# Minibinder interface with a bacterial S23 ribosomal protein

Target, bacterial S23 ribosomal protein: MVDYRNYTVWKKAHALVLDIYKTTRNLPSEEKFNLISQMNRAALSVPTNIVEGCGRETQKEFLRFLHISSGSAFELEYLILVCRDLKFIDIETSEELMRQIAEIKRMLFSLIQKIKSDL

Starting binder: DDERARLLEVAKEMIDELRRRKESGESTRAERQALLQALFGLIRALAKGDYETARRYAADFERRAS

Modelled complex:
């Protein structure tokens, strides 16, 4: 069992959740409530699957949860693109969130490759 | 992946349709919400690599938009 707090990717994913919540709380239209719900869920899924994987007994199970986390990062990335393209958030906000997601995706990829190499 | 790329392009068309309906005023809020749900289903299915489910959501969007 691995302590999730030792992973920089978890720390950044946790910070991203807070930034997403702040962004979705400020969305001004009730027409956006479905998008808000989906963004919050996808954002929370990234760090929670890292934590869940760290609690597993095997590296294969750890990998399974890291793949779920990676898929959630992709989903969140696309939802932010939807927000930008529908003009629900400004370009500066979308670019900052996209930068954070890209970093998290790269870190997840590196972690997955490292664990695969240890199998 | 050609299938993933094709479905991502479909998703962009769905976004454009949603923007058009809001700008035209020819749709209700409930109708646009249903269309958004189909779009989100497609995006979630794509995140999982489930192209069968993604195609079903794209078809659902098209039916609701017709």
């Amino acid at each position: 069992m691995v302590d999730y707090r030792n992973y920089t990717v978890w720390k950044k994913a946790h910070a991203l959740v807070l930034d997403i919540y702040k962004t979705t709380r400020n969305l001004p239209s009730e027409e956006k409530f479905n998008l808000i719900s989906q963004m919050n869920r996808a954002a929370l899924s990234v760090p929670t699957n890292i934590v869940e994987g760290c609690g597993r007994e095997t590296q294969k199970e750890f990998l399974r949860f890291l793949h779920i986390s990676s898929g959630s990062a992709f989903e969140l990335e696309y939802l932010i693109l939807v927000c930008r393209d529908l003009k629900f958030i400004d370009i500066e906000t979308s670019e900052e969130l996209m930068r954070q997601i890209a970093e998290i995706k790269r870190m997840l990829f590196s972690l997955i490759q490292k664990i695969k190499s240890d199998l | 992946d050609d299938e993933r790329a094709r479905l991502l392009e479909v998703a962009k068309e769905m976004i454009d349709e949603l923007r058009r309906r809001k700008e035209s005023g020819e749709s209700t809020r409930a109708e646009r919400q249903a269309l958004l749900q189909a779009l989100f289903g497609l995006i979630r299915a794509l995140a999982k690599g489930d192209y069968e489910t993604a195609r079903r959501y794209a078809a659902d969007f098209e039916r609701r938009a017709s």

All structures and outcomes described here were computed, and none was verified by measurement.

## The surface around target E75 and V82

In trial 1, the R44→D variant was predicted to bind less strongly than the starting design, which served as the reference. On binder helix 2, R44 had formed a salt bridge with target E75 while lying close to the like-charged target R41. The variant could not be placed reliably. Aspartate presumably cost more by facing E75 with a negative charge than it gained by relieving the repulsion with R41.

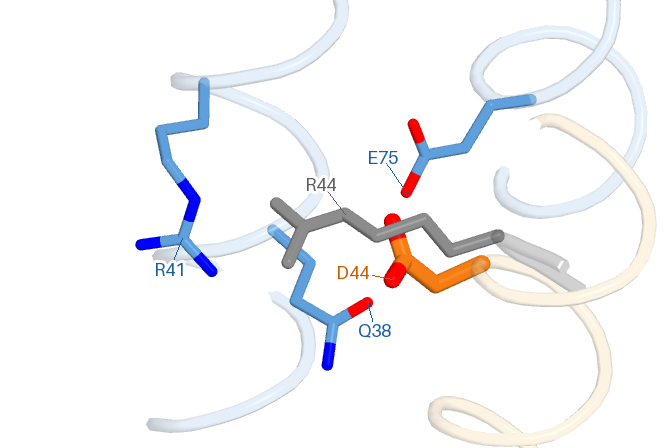
Binder R44→D beside target Q38, R41 and E75, with the old side chain in gray, the new one in orange and target residues in blue. Throughout, dashed lines are the polar contacts of just the one model drawn; the description keeps to bonds found in a majority of the models.

Trial 2 combined A11→L, I15→Y and Q33→H, and the predicted verdict was detrimental. On binder helix 1, A11 had grazed target Y78 and I15 had rested against target V82 and D85, while Q33 on helix 2 had just reached target N34. No dependable pose emerged. The larger side chains may have crowded helix 1, but no single mutation could be blamed.

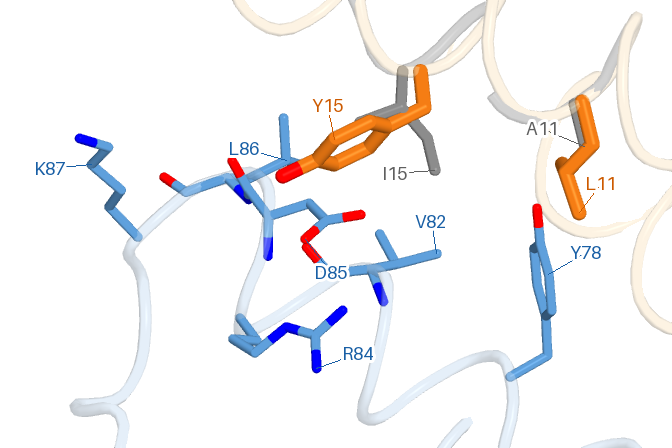
Binder I15→Y and A11→L, overlaid on the earlier pose, near target Y78, V82, D85 and L86.

With R32→E, L39→T and R44→I in trial 3, the modelled complex was less tight than the reference. Binder R32 had held no lasting contact, L39 had packed against target V82, and R44 had paired with target E75. The variant's placement was uncertain. Shrinking a hydrophobic contact and removing a salt bridge were both plausible costs.

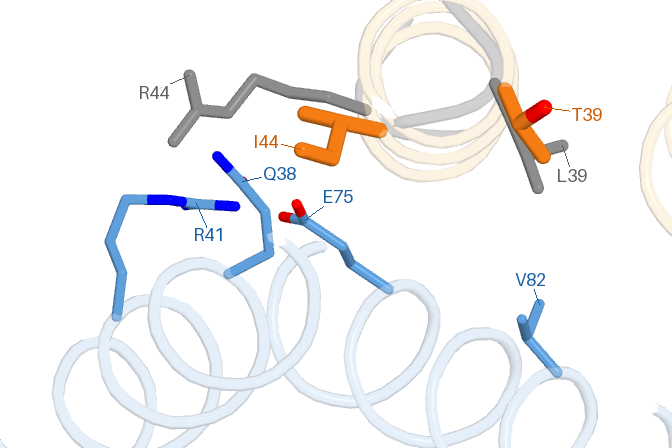
Binder R44→I and L39→T, overlaid on the earlier pose, with target Q38, R41, E75 and V82.

## The edges near target D85 and E31

In trial 4, R19→E was predicted to leave binding about unchanged. Binder R19, on helix 1, had only brushed target D85 and L86, which might explain why a charge reversal mattered little. The variant lacked a trustworthy pose, however, so this reading remained tentative and the reference was kept.

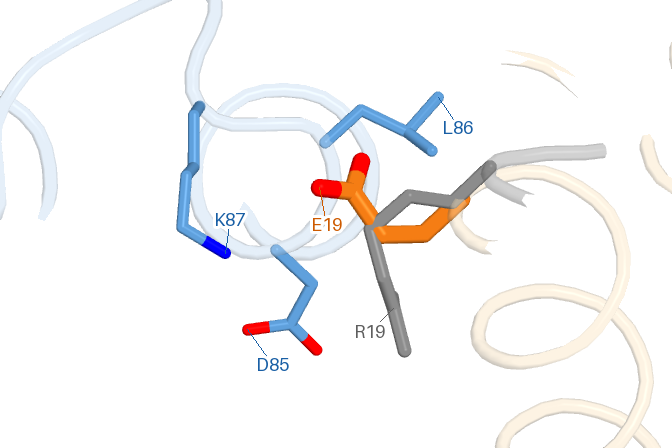
Binder R19→E next to target D85, L86 and K87.

In trial 5, the variant carrying R4→K, R29→K and Q33→M was computed to bind about as favorably as the reference. Binder K4 gave up the packing that R4 had made on target F74, and K29 kept contact with target E31 but not E30. Binder M33 lay against target E31, whereas Q33 had skimmed target N34. These changes were either minor or offset one another, and none was retained.

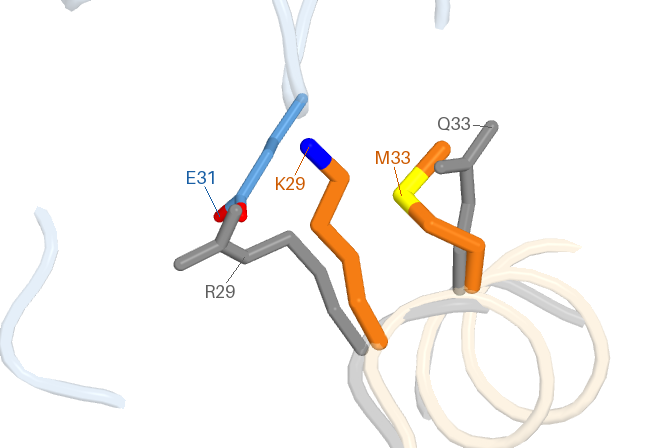
Binder R29→K and Q33→M beside target E31, with the old binder overlaid on the new pose.

Following I15→D in trial 6, predicted binding was reduced. Binder I15 had covered target V82 and D85, and the variant had no well-defined pose. Aspartate probably suited neither neighbor, since it offered a charge to the hydrophobic valine and a like charge to the target's own aspartate.

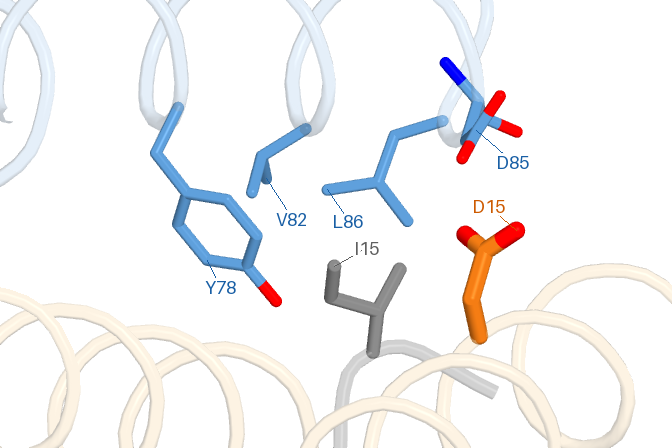
Binder I15→D among target Y78, V82, D85 and L86.

## Helix 2 across the target's helices

The trial 7 variant, with I15→V, R44→H and K48→F, was predicted to bind more strongly than the reference. Binder V15 touched target V82, D85 and L86 only lightly. Binder H44 replaced the salt bridge to target E75 with a hydrogen bond and no longer set a positive charge against target R41. Where binder K48 had found no stable partner, F48 packed on target I68 and G71; glycine, having no side chain, leaves room for a ring to lie against a helix. Binder Q33 also gained a hydrogen bond to the backbone of target E31. The credit could not be divided, and all three mutations entered the new reference.

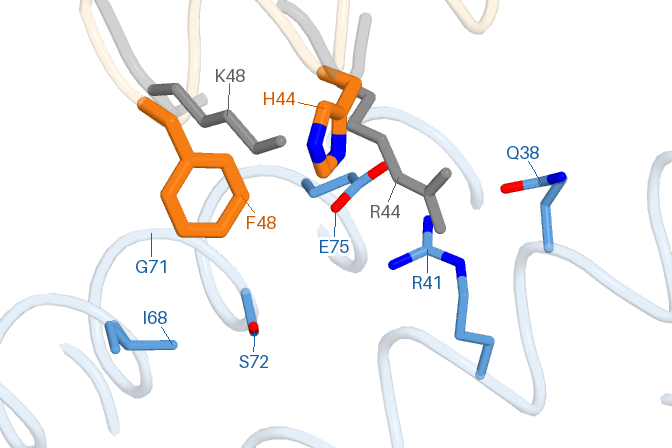
Binder R44→H and K48→F with target R41, I68, G71 and E75.

Trial 8 tested A47→F, and the computed verdict was unfavorable. Binder A47 had sat against target F74 and E75, and with phenylalanine the model settled on no convincing arrangement. The helices likely approached too closely here to admit a ring.

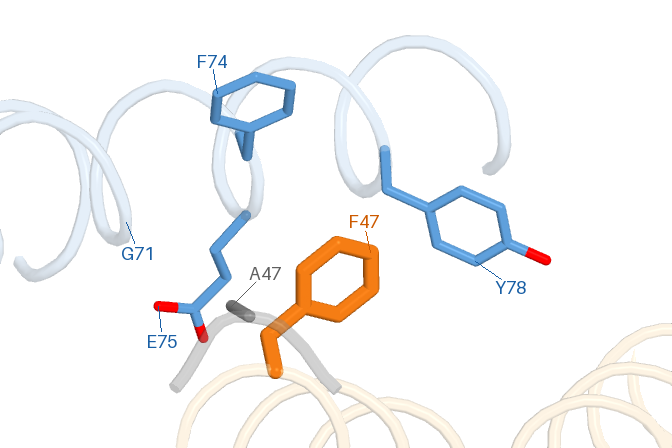
Binder A47→F facing target G71, F74, E75 and Y78.

With F40→L in trial 9, the complex was predicted to be tighter than the reference. Binder F40 had contacted target N34, L35, Q38 and L79, whereas leucine kept only N34 and L35. Elsewhere, binder R29 gained a salt bridge with target E30, and binder Q33 packed on target E31. The smaller, still hydrophobic side chain may have let this end of helix 2 seat better. The variant became the reference.

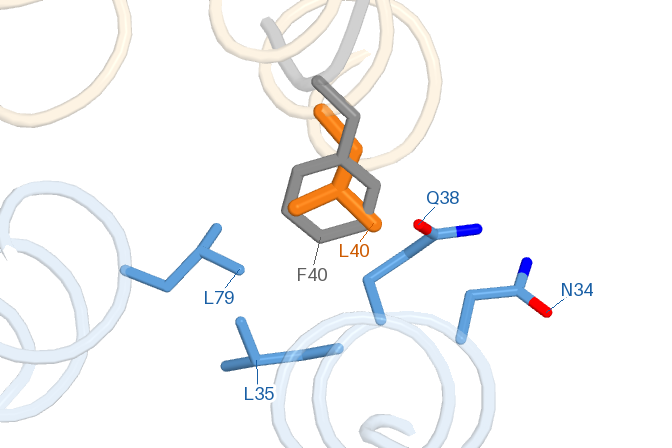
Binder F40→L with target N34, L35, Q38 and L79.

In trial 10, L39→Y was predicted to weaken binding greatly. Binder L39 had lain against target V82, and the tyrosine variant could not be positioned with confidence. A rigid ring with a polar tip was probably a poor match for a snug hydrophobic site.

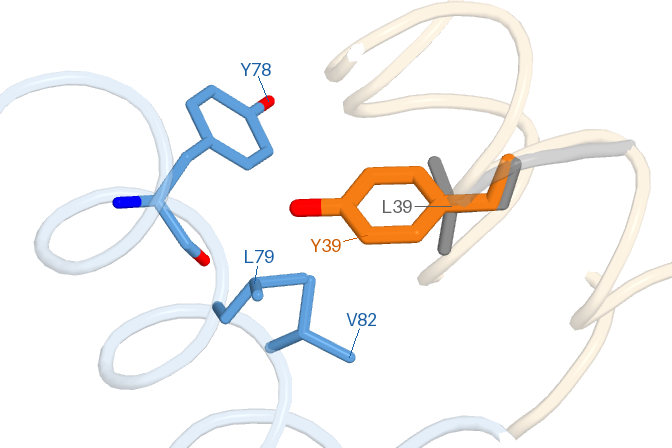
Binder L39→Y, overlaid on the earlier pose, near target Y78, L79 and V82.

As modelled in trial 11, the R32→Y, H44→R and A47→D variant bound far less favorably than the reference and had no reliable pose. The mutations removed binder R32, which by then formed a salt bridge with target E31, and binder H44, which hydrogen-bonded to target E75. Arginine at 44 had been workable in the starting design. An aspartate at binder position 47, pressed against target F74 and the acidic E75, was a likelier problem, though it was not tested alone.

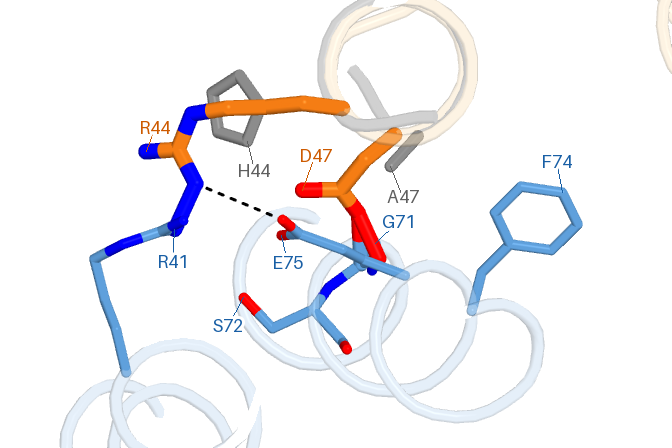
Binder A47→D and H44→R with target R41, G71, F74 and E75.

After F48→L in trial 12, computed binding was weaker. Leucine did not sustain the packing of binder F48 on target I68 and G71. Binder R29 and R32 also lost their salt bridges to target E30 and E31, although binder K22 gained a hydrogen bond to the backbone of target L86. Since neither lysine nor leucine had held this patch, the broad aromatic ring appeared to matter more than hydrophobicity alone.

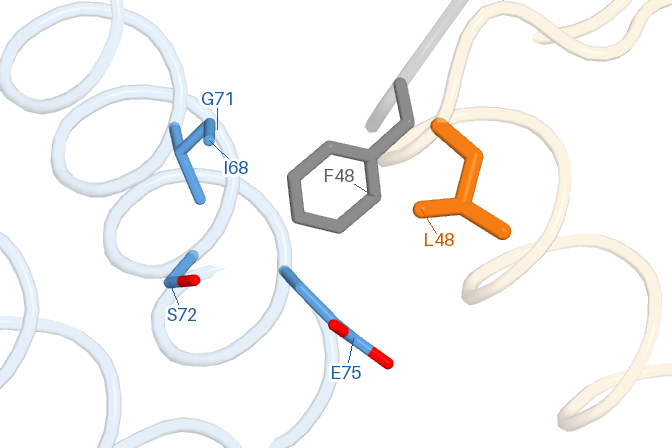
Binder F48→L beside target I68, G71, S72 and E75.

## The rim at target E30, E31 and L86

In trial 13, the Q33→R variant was predicted to bind more strongly, and it became the reference. On helix 2, binder R33 still packed on target E31 but lacked the glutamine's hydrogen bond to that residue's backbone. Binder Q37 gained packing on target N34, while binder L18 left target L86. The contacts did not clearly explain the gain, although a positive charge near the acidic target E30 and E31 may have helped even without a salt bridge.

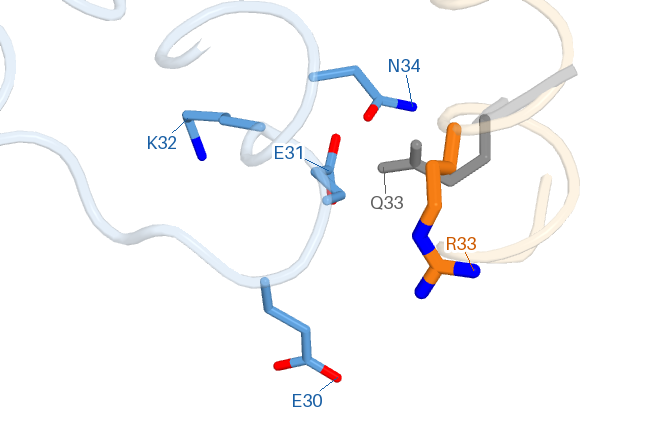
Binder Q33→R near target E30, E31, K32 and N34.

Trial 14 introduced R19→Y, which was judged detrimental in the model. Unlike the loosely engaged arginine, binder Y19 packed on target L86 and K87, and binder V15 also closed onto L86. However, binder R33 and Q37 lost their packing on target E31 and N34. The added contact on helix 1 seemed to come at the expense of helix 2.

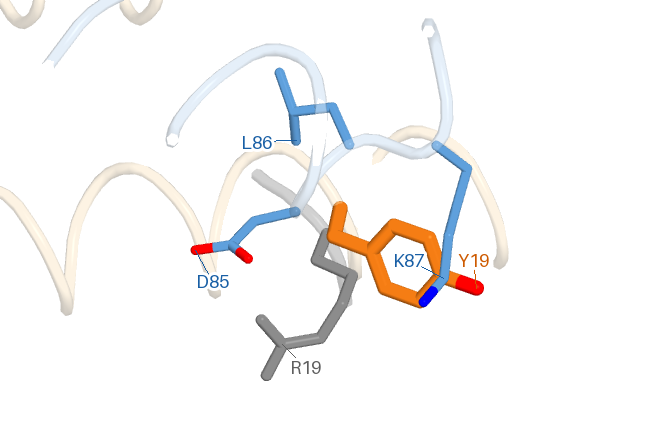
Binder R19→Y with target D85, L86 and K87.

With R4→F, R32→E and L36→T in trial 15, the predicted complex was much less tight than the reference. Binder F4 packed on target F74 as the arginine had, but E32 lost the salt bridge to target E31. Binder T36 met target N34, whereas L36 had lightly touched target E31, L35 and V82. Binder L18 and K22 reached target L86, and K22 paired with target E31, but binder R33, Q37 and L40 each lost packing. Placing a glutamate near the target's acidic rim was a plausible cause, though the mutations were not separated.

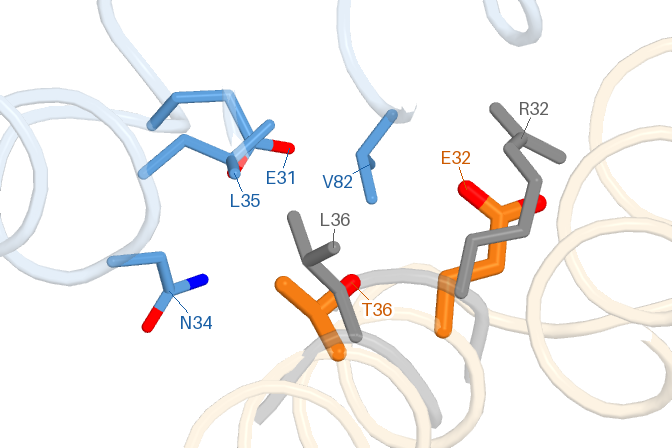
Binder L36→T and R32→E with target E31, N34, L35 and V82.

In trial 16, R32→H was predicted to weaken binding. The salt bridge from binder position 32 to target E31 became a hydrogen bond. Binder L40 gained target Q38, but binder R33, Q37 and I43 lost packing on target E31, N34 and L79, respectively. The shorter, mostly neutral histidine apparently could not replace the charge and reach of arginine.

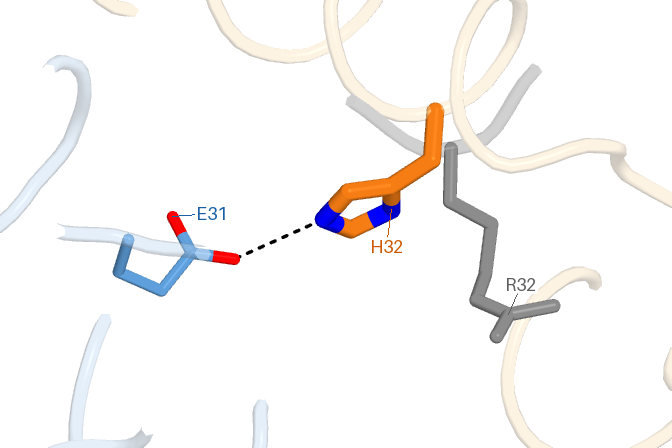
Binder R32→H opposite target E31.

## Packing between target L35 and F88

In trial 17, the K22→Y, L36→M and A65→L variant was computed to bind more favorably than the reference. Binder K22, on helix 1, had packed on target F88; Y22 kept that contact, packed on target E30 and hydrogen-bonded to both E30 and E31. The flexible binder M36 settled against target E31, N34 and L35, where leucine had made only glancing contact. Binder position 65, on helix 3, had no steady contact before or after.

Binder E23 also gained a salt bridge with target K87, L40 reached target Q38, and R32 switched its salt bridge from target E31 to E30. Binder R33 lost its packing on target E31, and Q37 its hydrogen bond to target N34. Binder Y22 and M36 were the likelier contributors, but neither was isolated, and all three mutations were carried into the reference.

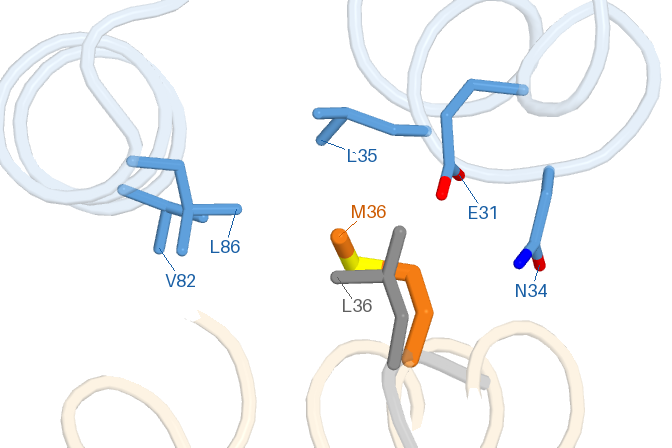
Binder L36→M with target E31, N34, L35, V82 and L86.

Following R19→I, E23→L and Q37→M in trial 18, predicted binding was sharply reduced. Binder I19 packed on target V82, D85 and L86, L23 traded the salt bridge with target K87 for contact with L86, and M37 lay on target Q38 instead of skimming N34. The pose shifted: binder V15 moved from target D85 to Y78, L8 left target Y78, and Y22 lost its hydrogen bond to target E30. The added hydrophobic surface may have drawn the binder into a poorer alignment.

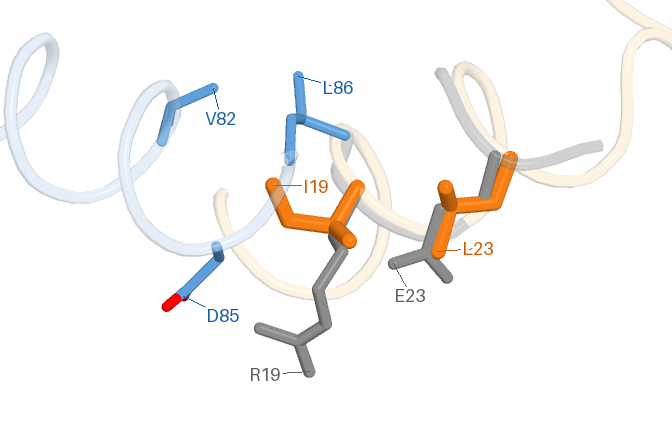
Binder R19→I and E23→L near target V82, D85 and L86, with the old binder overlaid on the new pose.

In trial 19, the Y22→E, E23→K and L40→A variant was expected to bind far less strongly. Binder E22 and K23 made no lasting contacts, probably in part because they brought like charges toward target E30 and E31 and target K87, respectively. Binder A40 kept only target Q38, where L40 had also reached N34, L35 and L79. Binder R32 lost its salt bridge and M36 left target N34, and new packing by binder V15 and L18 around target L86 evidently did not compensate.

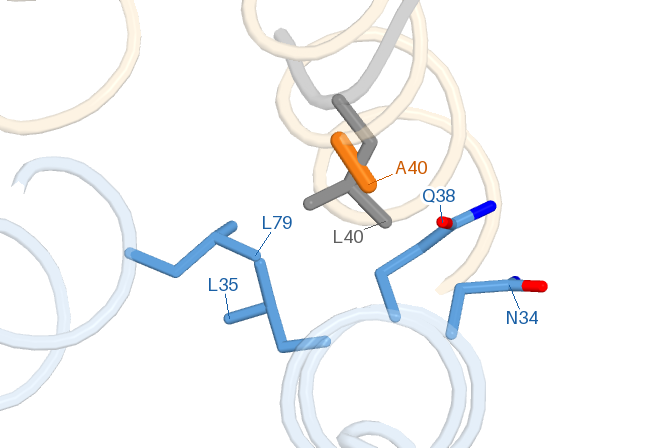
Binder L40→A with target N34, L35, Q38 and L79.

## The whole interface

The best design came from trial 17. It had a confidently modelled interface and was predicted to bind far better than the start. It carried I15→V, K22→Y, Q33→R, L36→M, F40→L, R44→H, K48→F and A65→L.

Final binder: DDERARLLEVAKEMVDELRRRYESGESTRAERRALMQALLGLIHALAFGDYETARRYAADFERRLS

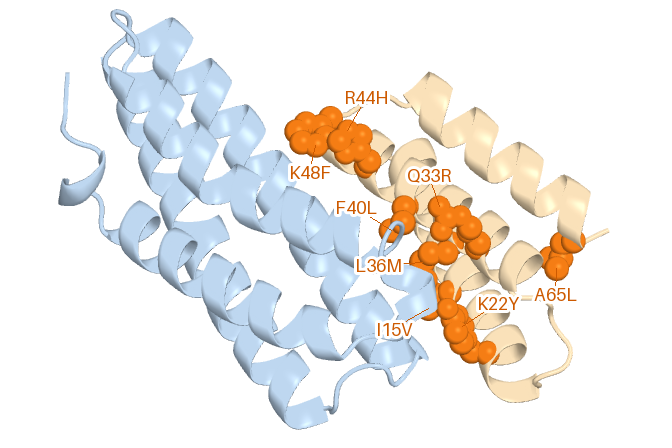
The final complex, with the target in pale blue, the binder in pale orange and the side chains that differed from the start as orange spheres.

The predictions favored a closely fitted, largely hydrophobic face on binder helix 2. This meant M36 and a medium-sized L40 against target N34 and L35, L39 on target V82, I43 on target Y78 and L79, a small A47 against target F74, and an aromatic F48 over target I68 and G71. Binder H44 offered a hydrogen bond to target E75 without a like charge beside target R41. On helix 1, binder R4 rested on target F74, L8 and A11 on target Y78, and V15 on target D85.

At the rim, the predictions favored complementary charges and hydrogen bonds: binder R29, R32, R33 and Y22 around target E30 and E31, and binder E23 opposite target K87. They disfavored aspartate at binder positions 15 and 44, aromatic rings at 39 and 47, histidine at 32 and leucine at 48. Extra packing around target L86 was also suspect, since it repeatedly came with lost contacts elsewhere and weaker predicted binding.